# Shaping an antibody against a Microbacterium A/B barrel protein

A proline stands out in one surface loop of our target, a stress-response A/B barrel domain-containing protein from Microbacterium. Valines and glycines surround it, with a glutamate-bearing helix on one side and strands on the other. All structures and outcomes here came from computation, so better and worse refer to predicted interfaces, never to measured affinities.

Target sequence: MAIRHIVLFQLAASDPETRAAHAAEAKERLEALVGVVPGLLELTVSRNAAYEGENHDIVLDALFPDLAALEAYQVHPAHVEAARFVGSVRSGRAAIDLEV

Starting antibody Fv: VH: EVQLQQSGPELVKPGASVKVSCKASGYTFTDYNMYWVKQSHGKSLEWIGYIDVEYDYPSYNQKFKGKATLTVDKSSSTAFMHLNSLTSEDSAVYYCARADFALGSAMDYWGQGTSVTVSS VL: DIVLTQSPASLAVSLGQRATISCKASQSIEVAGISLLNWYQQKPGQPPKLLIYAASKLASAIPARFSGSGSGTDFTLNIHPVQEEDAATYYCQQLYKGRTTFGGGTKLEIK

Co-folded model of the target and the binder:
């Protein structure tokens, strides 16, 4: 069963320009994993459009052919590097994995 | 030995469709992605799309969405590219090429090419 | 899309000399320390042939006179010593974010 991996992030920076720069960097680093990580079929990062301060700031939306591919992605060295950057700029994280 | 054998040349009228085949041998077909590349006469190479063969999942260059459809038949180790609504701008040589994530998705083996000519 | 600009568009090099071909990307194509930049050779009437992958790694069965270098946005293919059979068109290719583009090509002629 294919898995859609959804992760919401809150960004730590209080300054809007810095927060936007961190969101853009997270988008570049995470989306760059496509073509590098086997089994990563799609990955997009998008900005929150409404209710700032209440909603999370960005969303990662990725598609995997099965749970094994998602698990391999989590430990892939390229993902680990991107995740270190995101971890350095985020203040919160929530995730859900959906069968599709 | 790794081989990608493409179907023969096509001469077609505007508005027609063609289906180009790419039969793989000498390796495990599902271990590699298959790319399709267009080369117009005297011009550079242009990526059309690729298909993840194991999962039968295509990804397209935006320019070719709606023009090209990529499919595979795992039982015959054959990849297909369907081009619709052909115009003279579609006249080109079309290549299939396999790629491995271990090589940064470099295309290490190519088919011989299929010439498609659209004449009015 | 990431634009790859090759230079020169053509060059003529004497047998035994060095050919140097440049490829410049419109933005960085590096992921996890690896530049996603490949080089291909194409002779008339033939499909392209992979020479270099990951900017600097030599593909299987390719002679050591071919070498690649560079990182970030600036990449170079070197052929030394140039031999008669190296007359061809050379293309760079990038695969950043799963989207690939090719350079415009560089035609190498032997004087």
């Amino acid at each position: 069963m294919a898995i859609r991996h959804i992760v919401l992030f809150q960004l730590a920076a209080s300054d809007p320009e810095t927060r936007a720069a961190h969101a853009a960097e997270a988008k570049e680093r995470l989306e760059a994993l496509v073509g590098v990580v086997p089994g990563l079929l799609e990955l997009t990062v998008s900005r929150n459009a409404a209710y700032e301060g209440e909603n999370h700031d960005i969303v990662l939306d990725a598609l995997f052919p099965d749970l094994a591919a998602l698990e391999a992605y989590q430990v892939h060295p390229a993902h680990v590097e991107a995740a270190r950057f995101v971890g350095s700029v985020r203040s919160g994280r929530a995730a859900i994995d959906l069968e599709v | 030995e790794v081989q990608l054998q493409q179907s023969g040349p096509e001469l077609v009228k505007p508005g027609a469709s063609v289906k180009v085949s790419c039969k793989a041998s000498g390796y495990t077909f599902t271990d590699y992605n298959m790319y399709w590349v267009k080369q117009s006469h005297g011009k550079s190479l242009e990526w059309i799309g690729y298909i993840d063969v194991e999962y039968d999942y295509p990804s397209y260059n935006q320019k070719f969405k709606g023009k090209a459809t990529l499919t595979v038949d795992k039982s015959s180790s054959t990849a297909f590219m369907h081009l619709n609504s052909l115009t003279s701008e579609d006249s080109a040589v079309y290549y299939c090429a396999r790629a491995d994530f271990a090589l940064g998705s470099a295309m290490d083996y190519w088919g011989q090419g299929t010439s498609v000519t659209v004449s009015s | 899309d990431i634009v790859l600009t090759q230079s020169p568009a053509s060059l003529a090099v004497s047998l035994g000399q060095r050919a140097t071909i440049s490829c410049k990307a419109s933005q960085s194509i590096e992921v996890a320390g690896i530049s996603l930049l490949n080089w291909y050779q194409q002779k008339p009437g033939q499909p392209p042939k992979l020479l270099i992958y990951a900017a600097s790694k030599l593909a299987s069965a390719i002679p050591a006179r071919f070498s690649g270098s560079g990182s970030g946005t600036d990449f170079t293919l070197n052929i030394h010593p140039v031999q008669e059979e190296d007359a061809a068109t050379y293309y760079c290719q990038q695969l950043y974010k799963g989207r690939t583009t090719f350079g415009g090509g560089t035609k190498l002629e032997i004087k």

HC and LC mark the antibody's heavy and light chains, each numbered sequentially; residues without a chain label belong to the target. Each round altered the incumbent, the best design so far, and was compared with it.

## Round 1: LC Val31→Ile

With LC Val31→Ile, the modelled interface deteriorated. This CDR-L1 valine had rested against Ala32 in the target helix. Isoleucine added only one carbon, yet the variant could not be placed reliably, perhaps because a larger branched side chain fitted poorly there.

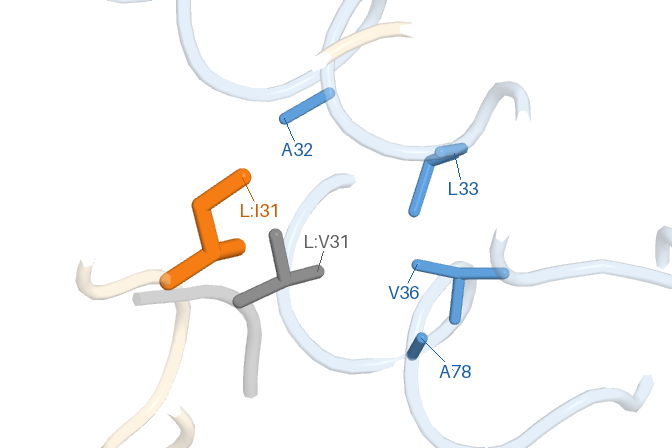
LC Val31→Ile is overlaid on the earlier pose near Ala32 and Val36, with the old side chain gray, the new one orange and the target blue. Here and below, any dashes link polar atoms that lie close in one sampled model; the discussion ignores those that don't recur across predictions.

## Round 2: HC Phe101→Asp

The calculation disfavored HC Phe101→Asp. The CDR-H3 ring had covered Val36, Val37 and Pro38, and with aspartate the binding geometry became uncertain. A carboxylate is costly to strip of water, and these nonpolar side chains probably offered little in return.

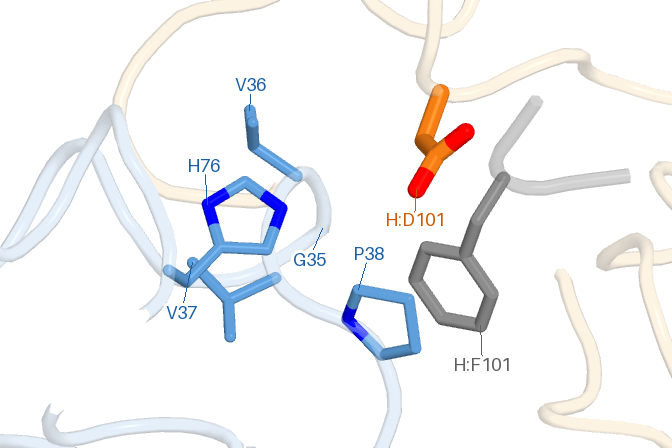
HC Phe101→Asp is shown beside Val36, Val37 and Pro38.

## Round 3: HC Asp52→Asn and HC Tyr57→Phe

Together, HC Asp52→Asn and HC Tyr57→Phe scored below the incumbent. In CDR-H2, HC Asp52 had only grazed Leu41, while HC Tyr57 lay against Leu41, Glu42 and Leu63 and hydrogen-bonded to Glu42. No dependable pose emerged. Losing the tyrosine hydroxyl was a plausible cause, but neither replacement was tested alone.

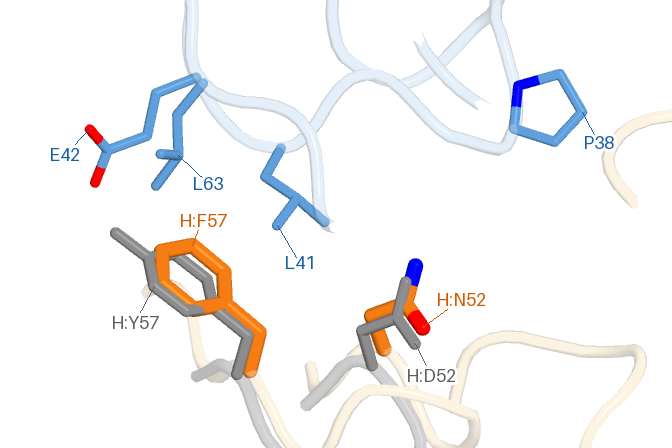
HC Asp52→Asn and HC Tyr57→Phe appear near Leu41, Glu42 and Leu63.

## Round 4: HC Tyr57→Phe and LC Lys97→Arg

Pairing HC Tyr57→Phe with LC Lys97→Arg was disfavored. The CDR-L3 lysine had formed salt bridges with Glu28 and Glu31 and touched Ala32. Arginine kept the charge in a broader, flatter group, while phenylalanine removed the hydroxyl available to Glu42. The pose was unresolved, and either change could have been responsible.

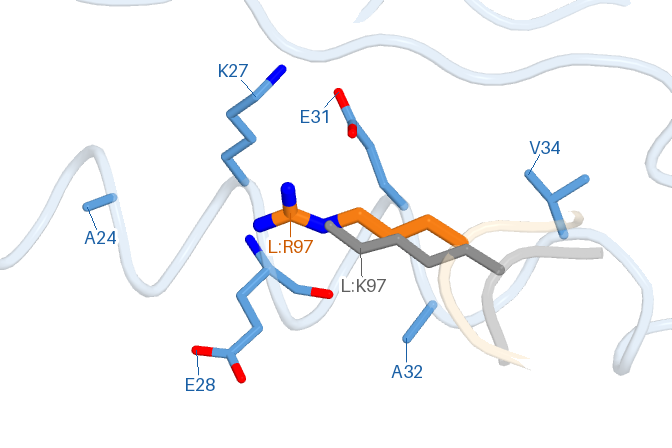
LC Lys97→Arg is drawn with Glu28, Glu31 and Ala32.

## Round 5: HC Asp52→Tyr

HC Asp52→Tyr improved the modelled interface and became the incumbent. Where aspartate had scarcely reached Leu41, tyrosine settled against it and hydrogen-bonded to the backbone of Leu40. A ring with a polar tip seemed well matched to a leucine lying beside accessible backbone.

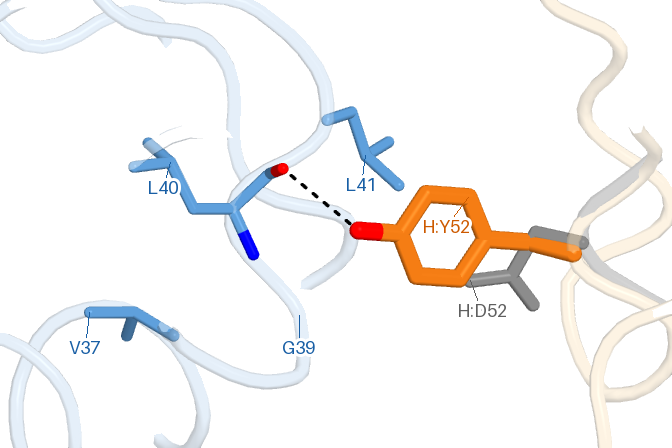
HC Asp52→Tyr is shown next to Leu40 and Leu41.

## Round 6: LC Lys97→Ile

The design carrying LC Lys97→Ile scored below the incumbent. Isoleucine could not reproduce the salt bridges to Glu28 and Glu31, and the model found no trustworthy placement. This acidic stretch of helix apparently needed a positive partner.

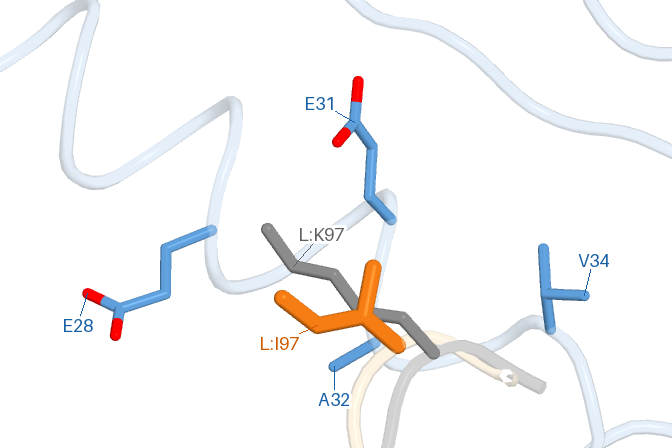
LC Lys97→Ile appears beside Glu28 and Glu31.

## Round 7: HC Phe101→Tyr

HC Phe101→Tyr scored about level with the incumbent and was not retained. Phenylalanine had been contacting Gly35, Val36 and Pro38; tyrosine kept only Pro38, and LC Lys97 lost its contact with Ala32. Holding a ring against the proline may have mattered more than those other contacts.

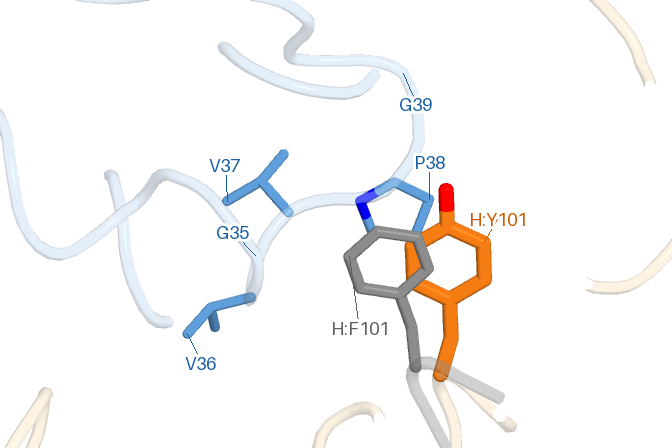
HC Phe101→Tyr is drawn with Gly35, Val36 and Pro38.

## Round 8: HC Asn33→Leu

The calculation favored HC Asn33→Leu, which was carried forward. Neither residue at this CDR-H1 position touched the target consistently, so contacts did not explain the gain. Leucine may have supported the neighboring antibody loops.

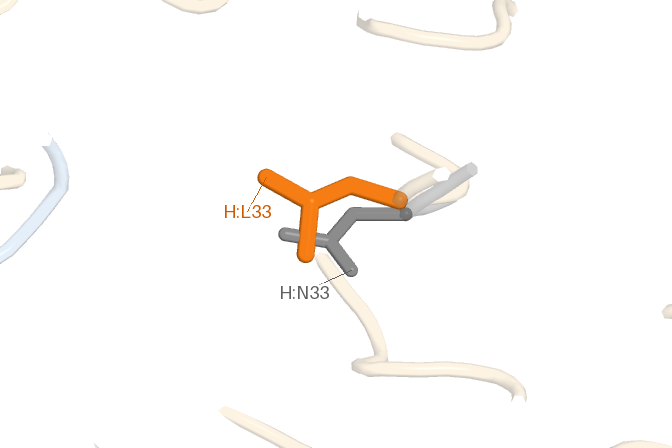
HC Asn33→Leu is shown with no target residue close enough to draw.

## Round 9: HC Tyr52→Asp

Under HC Tyr52→Asp, the modelled interface deteriorated. The hydrogen bond to the Leu40 backbone disappeared, and contact with Leu41 became marginal again. This reversal of round 5 showed that tyrosine remained preferable with HC Leu33 present.

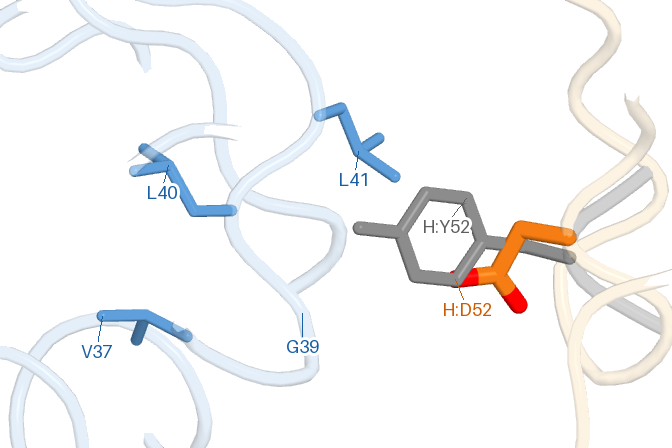
HC Tyr52→Asp appears near Leu40 and Leu41.

## Round 10: HC Tyr57→Arg

HC Tyr57→Arg scored far below the incumbent. Arginine could in principle have paired with Glu42, but no convincing pose formed. Tyrosine had both hydrogen-bonded to that glutamate and covered Leu41 and Leu63, a dual role that a flexible, charged side chain probably could not fill.

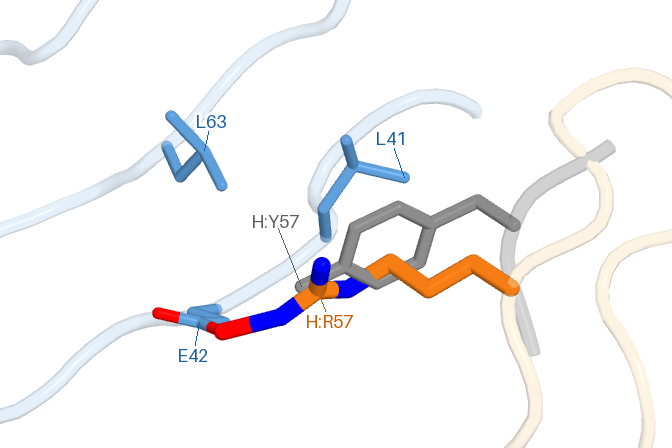
HC Tyr57→Arg is shown with Leu41, Glu42 and Leu63.

## Round 11: LC Gln27→Ala and LC Val31→Tyr

The combination of LC Gln27→Ala and LC Val31→Tyr was disfavored. Alanine gave up a faint contact with Glu28. Whereas valine had touched Ala32 and Val36, tyrosine met Arg29, Ala32 and Leu33 and hydrogen-bonded to the Ala78 backbone.

Meanwhile, LC Ala32 lost contact with Ala78, and LC Tyr96 with the target's Ala32. The large ring may have displaced its neighbors, although the two replacements were not separated.

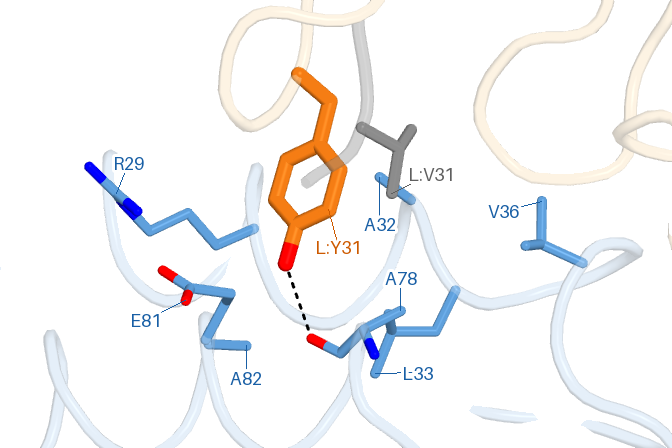
LC Val31→Tyr is drawn among Arg29, Ala32, Leu33 and Ala78.

## Round 12: HC Phe101→Arg

After HC Phe101→Arg, the modelled interface deteriorated. Arginine only brushed Pro38 and left Gly35 and Val36. HC Ser105 also lost its hydrogen bond to the Gly35 backbone, while LC Tyr96 gained contact with Glu28. Both charges had now fared poorly at HC position 101, suggesting that the loop preferred a neutral ring.

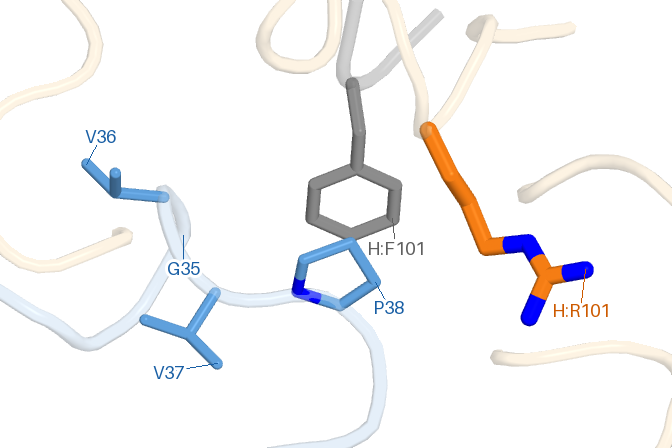
HC Phe101→Arg appears beside Gly35, Val36 and Pro38.

## Round 13: HC Phe101→Tyr and HC Gly104→Leu

HC Phe101→Tyr with HC Gly104→Leu scored above the incumbent, and both were kept. Tyrosine again retained only Pro38. Leucine lightly touched Val36, where glycine had made no lasting contact, and LC Ala32 lost contact with Ala78.

Tyrosine alone had been neutral in an earlier background, which hinted that leucine helped, perhaps by restricting CDR-H3 flexibility. Leucine was never tried alone, however, so the gain belonged to the pair.

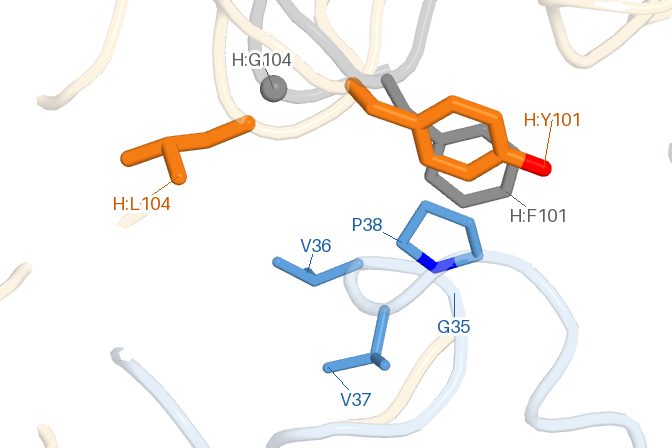
HC Phe101→Tyr and HC Gly104→Leu are shown near Val36 and Pro38.

## Round 14: HC Tyr50→His

The calculation disfavored HC Tyr50→His. This CDR-H2 tyrosine had skimmed Val34 and Gly35, whereas histidine made no persistent contact. LC Lys97 regained contact with Ala32, but that did not compensate. The smaller, more polar ring may have filled the space beside the loop less well.

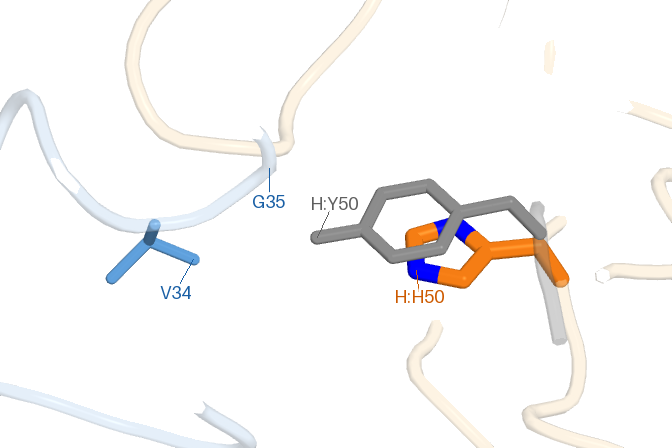
HC Tyr50→His is drawn with Val34 and Gly35.

## Round 15: LC Ile34→Leu and LC Arg99→Lys

With LC Ile34→Leu and LC Arg99→Lys, the modelled interface improved, giving a new incumbent. Neither position, in CDR-L1 and CDR-L3 respectively, contacted the target steadily before or after. HC Tyr101 did gain contact with Val36, suggesting an indirect adjustment that could not be assigned to either replacement.

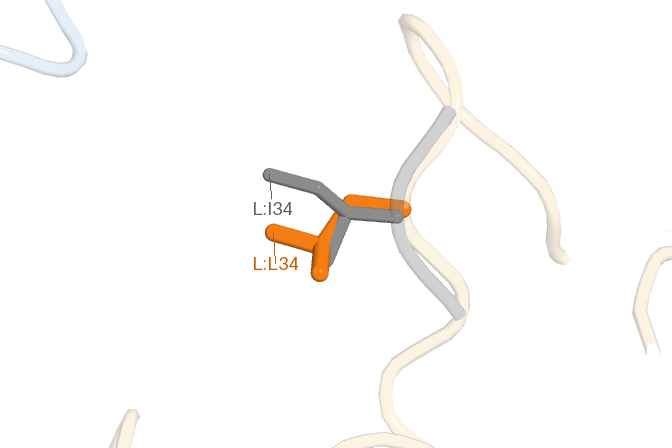
LC Ile34→Leu is shown without any target residue near enough to include.

## Round 16: HC Tyr57→Trp and HC Ser105→Gly

A variant combining HC Tyr57→Trp and HC Ser105→Gly scored far below the incumbent. Tryptophan still lay against Leu41 and Leu63 but lacked the hydrogen bond to Glu42, and glycine lost serine's bond to the Gly35 backbone. Nonpolar contact apparently could not make up for these losses, though each replacement's share remained unknown.

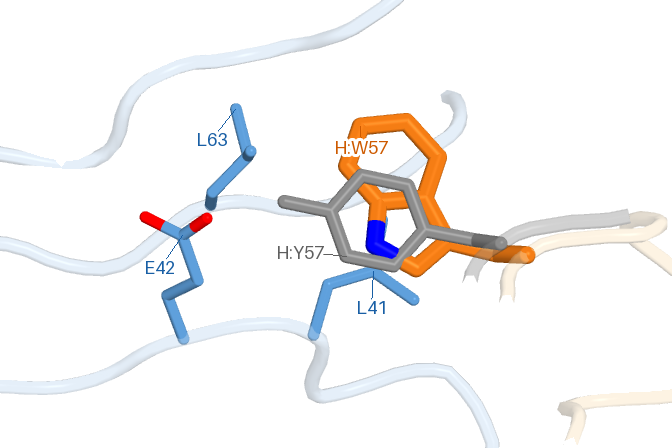
HC Tyr57→Trp appears with Leu41, Glu42 and Leu63.

## The final design

The best design came from round 15. It carried HC Leu33, Tyr52, Tyr101 and Leu104, together with LC Leu34 and Lys99. It scored far above the start, and its interface was predicted with confidence.

Final sequence: VH: EVQLQQSGPELVKPGASVKVSCKASGYTFTDYLMYWVKQSHGKSLEWIGYIYVEYDYPSYNQKFKGKATLTVDKSSSTAFMHLNSLTSEDSAVYYCARADYALLSAMDYWGQGTSVTVSS VL: DIVLTQSPASLAVSLGQRATISCKASQSIEVAGLSLLNWYQQKPGQPPKLLIYAASKLASAIPARFSGSGSGTDFTLNIHPVQEEDAATYYCQQLYKGKTTFGGGTKLEIK

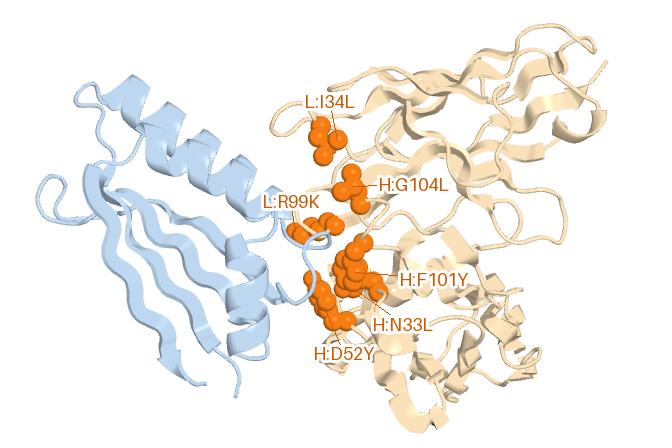
The final complex shows the target in pale blue, the antibody in pale orange and the changed side chains as orange spheres.

## What the target wants

Around the strands, the predictions favored tyrosines that combined nonpolar contact with hydrogen bonding. HC Tyr52 served Leu41 and the Leu40 backbone, and HC Tyr57 served Leu41, Leu63 and Glu42. HC Tyr55, never varied, covered Gly39 and Pro65.

At the loop, they favored a neutral aromatic ring at HC position 101 against Val36 and Pro38. HC Ser105 and LC Gly98 added hydrogen bonds to the backbone of Gly35 and Val34, respectively. At the helix, the favored arrangement had LC Lys97 pairing with Glu28 and Glu31, LC Tyr96 hydrogen-bonding to Glu28, and a compact LC Val31 against Arg29 and Ala32.

The calculations argued against charge at HC position 101, aspartate at HC position 52, histidine at HC position 50 and a nonpolar residue in place of LC Lys97. Every variant that replaced HC Tyr57 or enlarged LC Val31 was also disfavored, though several carried a second replacement. Favored designs preserved these anchors, and some gained further from replacements that made little or no contact with the target.